The binder, a nanobody, covered a surface of a DUF4440 domain-containing protein from Achromobacter made up of a short helical stretch, the loop following it, and neighboring strands and turns. All structures and effects on binding described here were computed, not measured, and may be mistaken.

Target sequence: MPDLSSHCQRLALDAHTRIEQWIGTPDAPDSQLADLLENFAPGFSMIAADGQRLSATALPALFASLRGARPGLKIDIDELAVLHADTASVLLSYRERHAWSAGATQRRATVLFTVQAGSQPKWAHLQETWA

Starting binder sequence: QVQLQESGGGLVQAGGSLRLSCAASGSISSMDQLGWYRQAPGKQRELVAVIYRTRITYADSVKGRFTISRDNAKNTVYLQMDSLRPEDTAVYYCNAISEANGMLAYWGQGTQVTVSS

Residues are numbered sequentially along each chain, not by an antibody scheme. Every edit is to the binder, and each round was compared with the parent sequence, the best design up to that point.

## Round 1: position 33

With Q33E, in CDR1, predicted affinity was higher. The glutamine had only grazed the target's A69, R70 and W100, whereas glutamate formed a salt bridge with R70. Adding a negative charge with little change in size probably suited that arginine, even though binder R45 and V50 lost contacts. The edit was kept.

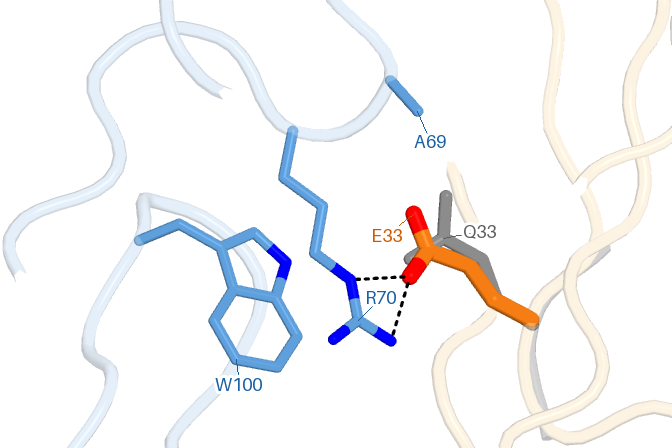
Q33E beside target A69, R70 and W100, with the old side chain gray, the new one orange and target residues blue. The close-ups each come from a single predicted structure, whose polar contacts are dashed; the text goes by what most predictions agree on, which may be fewer bonds.

## Round 2: positions 55 and 104

R55N+L104Y was expected to be a stronger binder. In CDR3, leucine had only skimmed the target's helix, while the larger tyrosine lay against its L62 and S65. Position 55, in CDR2, stayed marginal to target A102 before and after. Better coverage of the helix is a plausible explanation, but neither edit was tested alone. Both entered the parent sequence.

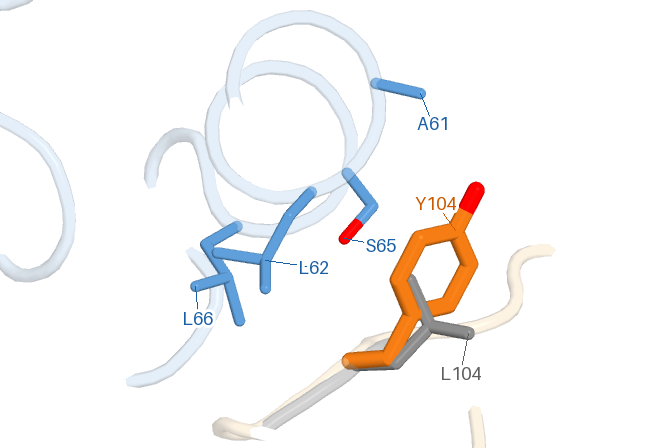
L104Y with target A61, L62, S65 and L66.

## Round 3: position 103

M103G, in CDR3, was predicted to be harmless but brought no gain. Methionine had rested against target L66 and R70, and glycine merely brushed L62 and L66. That side chain apparently contributed less than its contacts suggested. The parent sequence retained it.

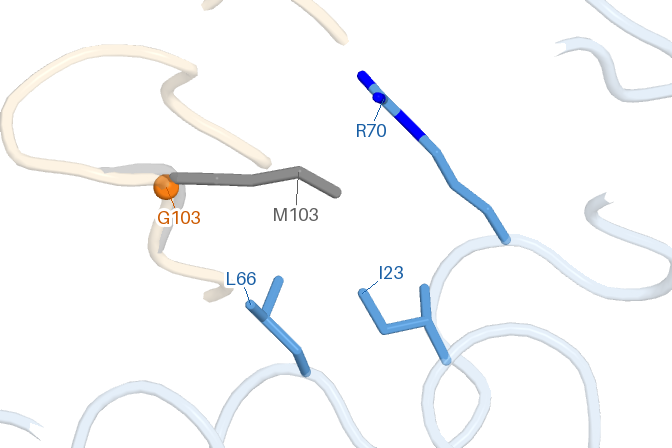
M103G with target I23, L66 and R70.

## Round 4: positions 50 and 55

The predicted effect of V50L+N55D, both in CDR2, was negative. Leucine reached target A102 more fully than valine had, but aspartate lost the asparagine's faint contact with it, and binder T57 also came away from that alanine. Added bulk or charge may have unsettled the fit along this turn, despite new contacts from binder E33 and I97. The pair was dropped.

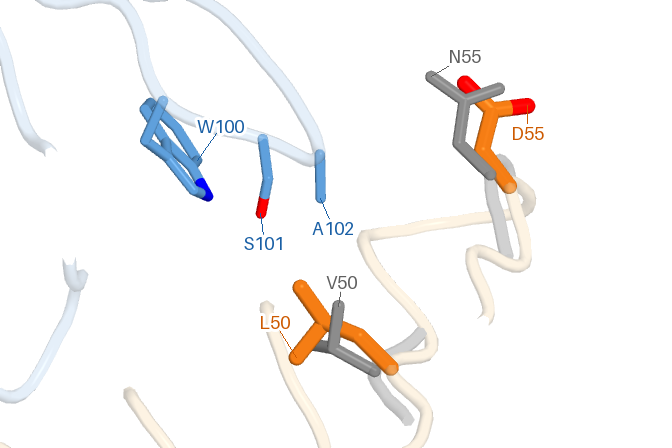
V50L+N55D near target W100, S101 and A102.

## Round 5: position 99

E99V, in CDR3, lowered predicted affinity. Valine still touched target W130 but could not keep the glutamate's salt bridge with R70. Binder D32 paired with that arginine instead, without making up the loss. This single edit suggested that the charge at 99 mattered, and glutamate stayed.

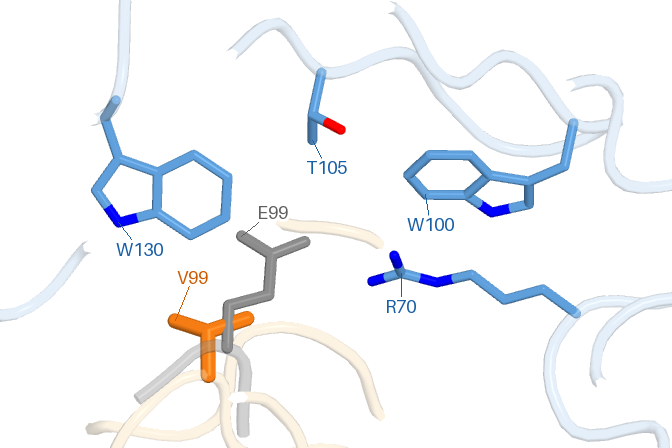
E99V among target R70, W100, T105 and W130.

## Round 6: positions 54, 101 and 104

T54E+N101G+Y104I left predicted affinity about the same. Neither residue at CDR2 position 54 had a lasting hold on the target. Glycine at CDR3 position 101 gave up contact with target Q52 but preserved the hydrogen bond to D50, which came from the binder's backbone and needed no side chain. Isoleucine kept the tyrosine's contact with target L62, though not with S65. The parent sequence was unchanged.

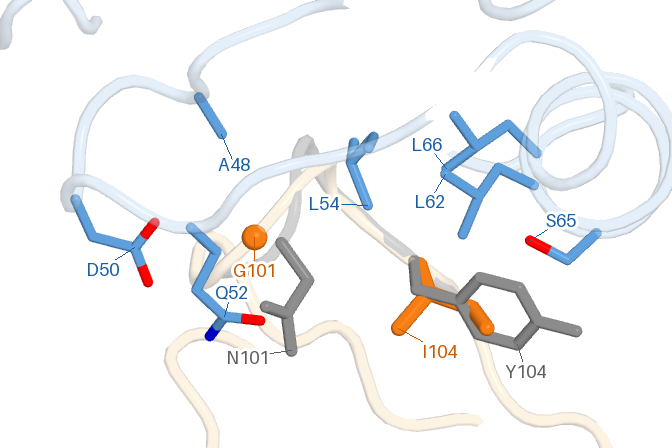
N101G and Y104I with target A48, D50, Q52, L54, L62, S65 and L66.

## Round 7: positions 52, 99 and 102

Y52W+E99L+G102M was expected to be a much weaker binder. In CDR2, tryptophan kept the tyrosine's contacts with target W100, A102 and G103 and added T105. In CDR3, methionine reached target M46, L62 and F63, where glycine had made only glancing contacts. Leucine, however, lost the salt bridge to target R70. That loss echoed round 5, although the two bulkier residues may also have strained the fit. All were discarded.

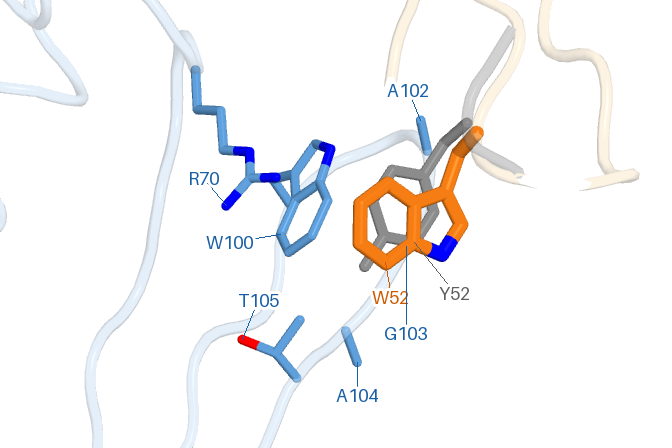
Y52W with target R70, W100, A102, G103, A104 and T105.

## Round 8: positions 103 and 105

M103H+A105R was predicted to be very harmful. The variant could not be placed reliably on the target, so its contacts were unknown. In the parent sequence, methionine had met target L66 and R70, and alanine had sat against S65, hydrogen-bonding to it through its backbone. A long, positive arginine might fit poorly there, but the histidine could equally have been responsible. Neither was kept.

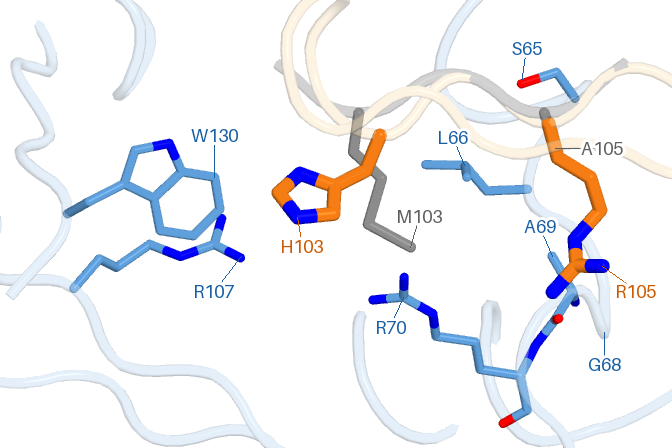
M103H+A105R laid onto the parent sequence's pose, with target S65, L66, G68, A69, R70, R107 and W130.

## Round 9: positions 53, 57 and 101

For R53H+T57D+N101G, the predicted effect was positive. In CDR2, aspartate exchanged the threonine's contact with target A102 for a hydrogen bond to S101, while position 53 stayed clear of the target. Glycine again kept the backbone bond to target D50, and binder E33 gained a hydrogen bond to target W100. The new polar contacts may explain the gain, though no edit was isolated. All three were carried forward.

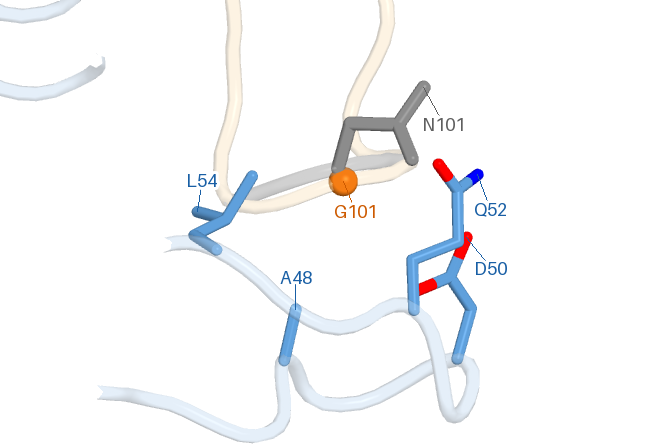
N101G with target A48, D50, Q52 and L54.

## Round 10: positions 52, 57 and 104

Predicted affinity was lower with Y52W+D57T+Y104A. Tryptophan again extended to target T105, but threonine traded the bond to S101 for its former contact with A102, and alanine was too short to cover L62 and S65. Either loss could have outweighed the additions, which included a salt bridge from binder E99 to target R107. The parent sequence stood.

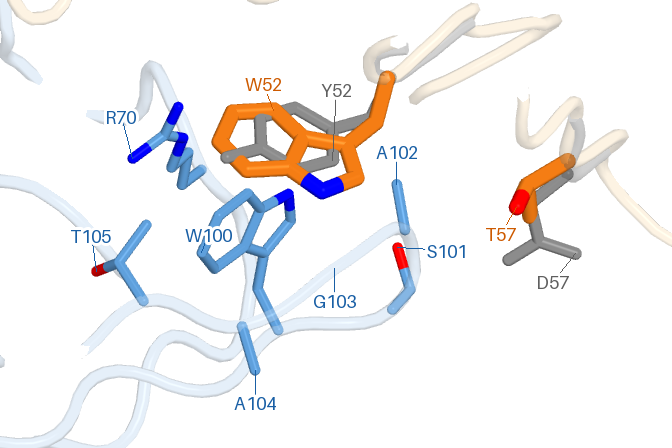
Y52W and D57T near target R70, W100, S101, A102, G103, A104 and T105.

## Round 11: positions 31, 54 and 104

M31L+T54E+Y104R was expected to bind about as well as the parent sequence. Positions 31, in CDR1, and 54 made no persistent contact before or after. Arginine lost target S65 but still lay against L62, presumably through the nonpolar part of its side chain. As in round 6, an aromatic ring seemed dispensable here. Nothing was adopted.

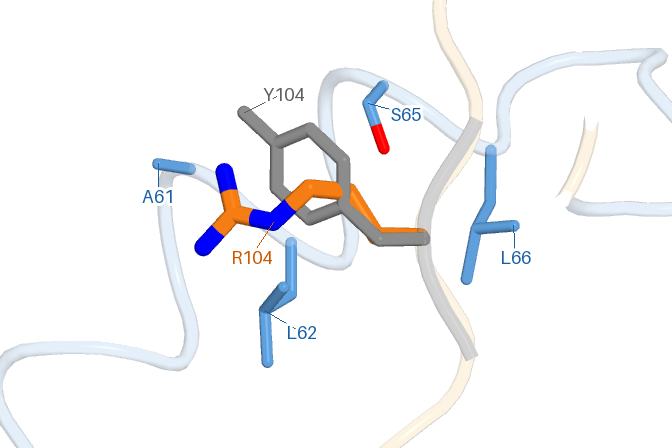
Y104R with target A61, L62, S65 and L66.

## Round 12: positions 97, 103 and 104

The predicted effect of I97S+M103I+Y104Q, all in CDR3, was strongly negative. Serine lost the isoleucine's contact with target A69. Isoleucine at 103 held target L66 and R70 but not I23. Glutamine kept L62, lost S65 and hydrogen-bonded to target Q52. Reduced nonpolar contact may have contributed, but these modest changes did not clearly explain so large a drop. The set was rejected.

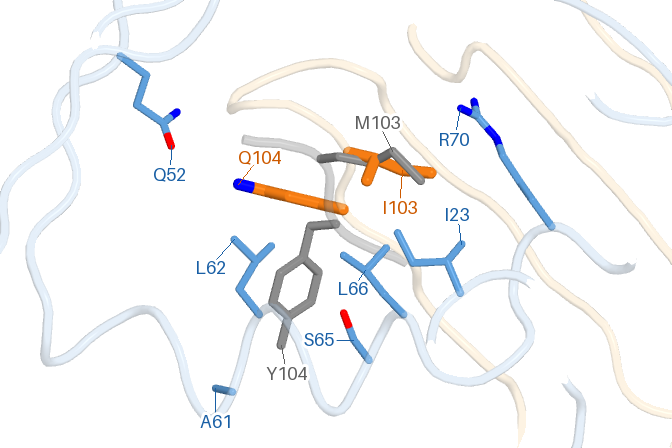
M103I and Y104Q with target I23, Q52, A61, L62, S65, L66 and R70.

## Round 13: positions 52, 99 and 103

Y52L+E99W+M103L gave much lower predicted affinity, and no trustworthy arrangement of the complex emerged. The edits removed the ring beside target W100, the acid paired with R70 and the methionine against I23 and L66. Losing the acid was a likely contributor, given round 5, but its share could not be separated. None was retained.

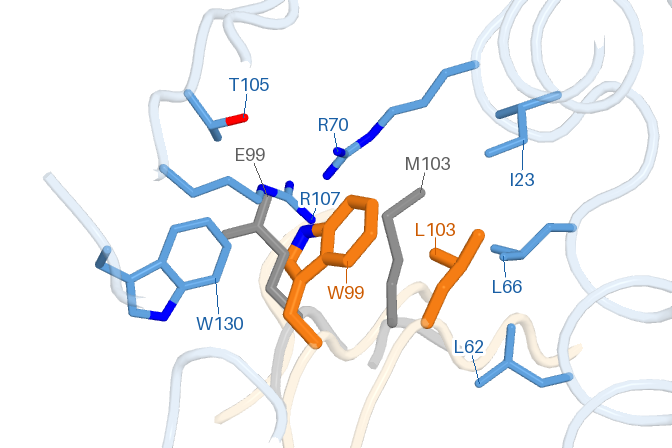
E99W and M103L laid onto the parent sequence's pose, with target I23, L62, L66, R70, T105, R107 and W130.

## Round 14: positions 99 and 104

E99F+Y104L was predicted to be severely harmful, and its placement was also uncertain. Phenylalanine could not reproduce the salt bridge to target R70, and leucine had made little contact with the helix earlier in the run. Both may have counted, and both were set aside.

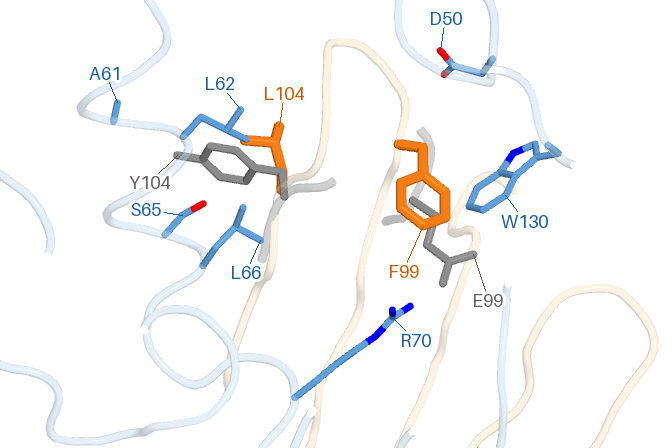
E99F+Y104L with target D50, A61, L62, S65, L66, R70 and W130.

## Round 15: position 54

T54E alone was predicted to be neutral. Neither threonine nor glutamate engaged the target consistently, suggesting that an added acid was of little use without a partner in reach. Threonine remained.

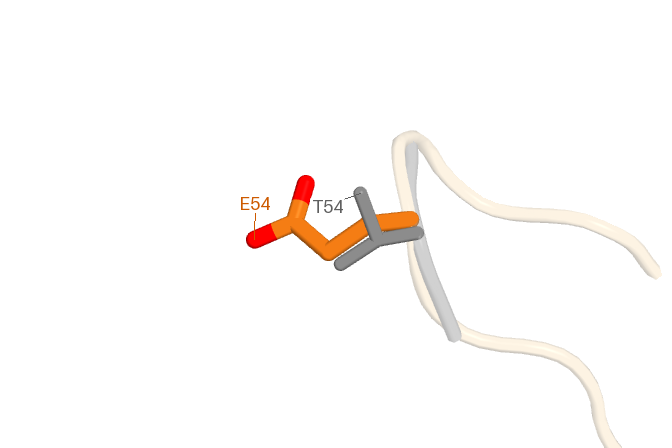
T54E, with no target residue close enough to be drawn.

## Round 16: positions 33, 100 and 103

E33Q+A100S+M103R was expected to be a far weaker binder. Glutamine hydrogen-bonded to target R70, W100 and the A69 backbone, but the salt bridge was gone. Serine at CDR3 position 100, like alanine, only grazed target D50 and Q52. Arginine kept the methionine's contact with L66 while bringing positive charge close to target R70 and R107. Lost attraction and added repulsion probably acted together, and the edits were not kept.

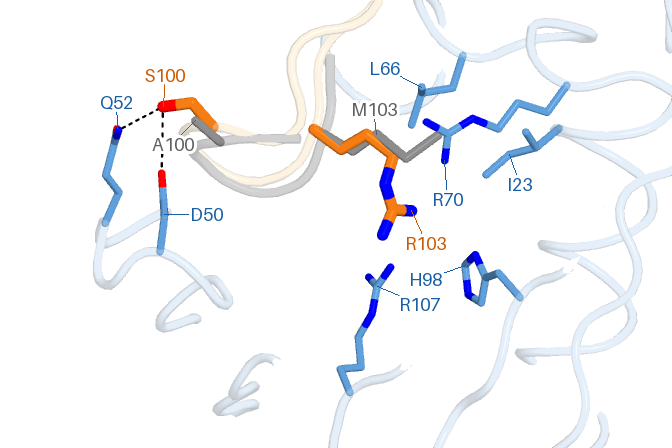
M103R and A100S with target I23, D50, Q52, L66, R70, H98 and R107.

## What the predictions favor

The best design came from round 9 and carried Q33E+R53H+R55N+T57D+N101G+L104Y. It was expected to be a much stronger binder than the start, and its interface was modelled with confidence.

Final binder sequence: QVQLQESGGGLVQAGGSLRLSCAASGSISSMDELGWYRQAPGKQRELVAVIYHTNIDYADSVKGRFTISRDNAKNTVYLQMDSLRPEDTAVYYCNAISEAGGMYAYWGQGTQVTVSS

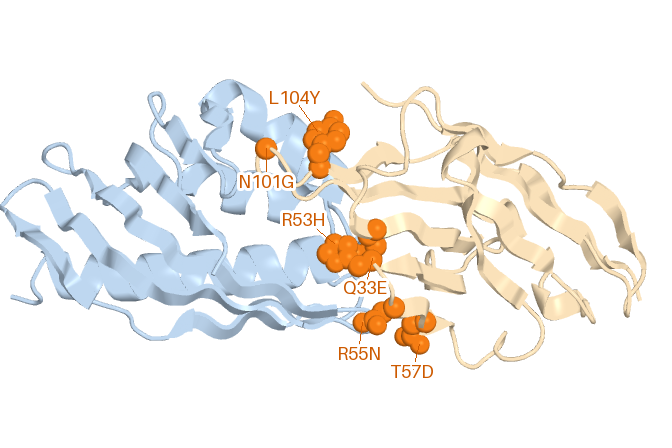
The final complex, with the target pale blue, the binder pale orange and side chains that differ from the start as orange spheres.

Above all, the predictions favored acidic side chains at binder positions 33 and 99, both paired with target R70. Each position had support from a single edit.

Along the target's helix, they favored a side chain at binder 104 large enough to reach L62. Tyrosine also covered S65, though isoleucine and arginine were tolerated in combinations. Binder M103 filled the space by target I23 and L66, yet could be reduced to glycine at no evident cost. Binder 101 needed only its backbone to bond to target D50.

At the target's W100–G103 turn, the favored arrangement had binder Y52 against the surface, with N55 and D57 hydrogen-bonding to the target's A102 backbone and S101, respectively. Binder Y37, I97, A105 and W107 held the target's S65–P71 stretch, although their individual contributions were not tested.

The clearest thing to avoid was a nonpolar residue at binder 99, since every variant with one had lower predicted affinity. Positive charge near target R70 and R107, extra bulk at binder 50, 52, 102 or 105, and serine at 97 were also suspect, but appeared only alongside other edits.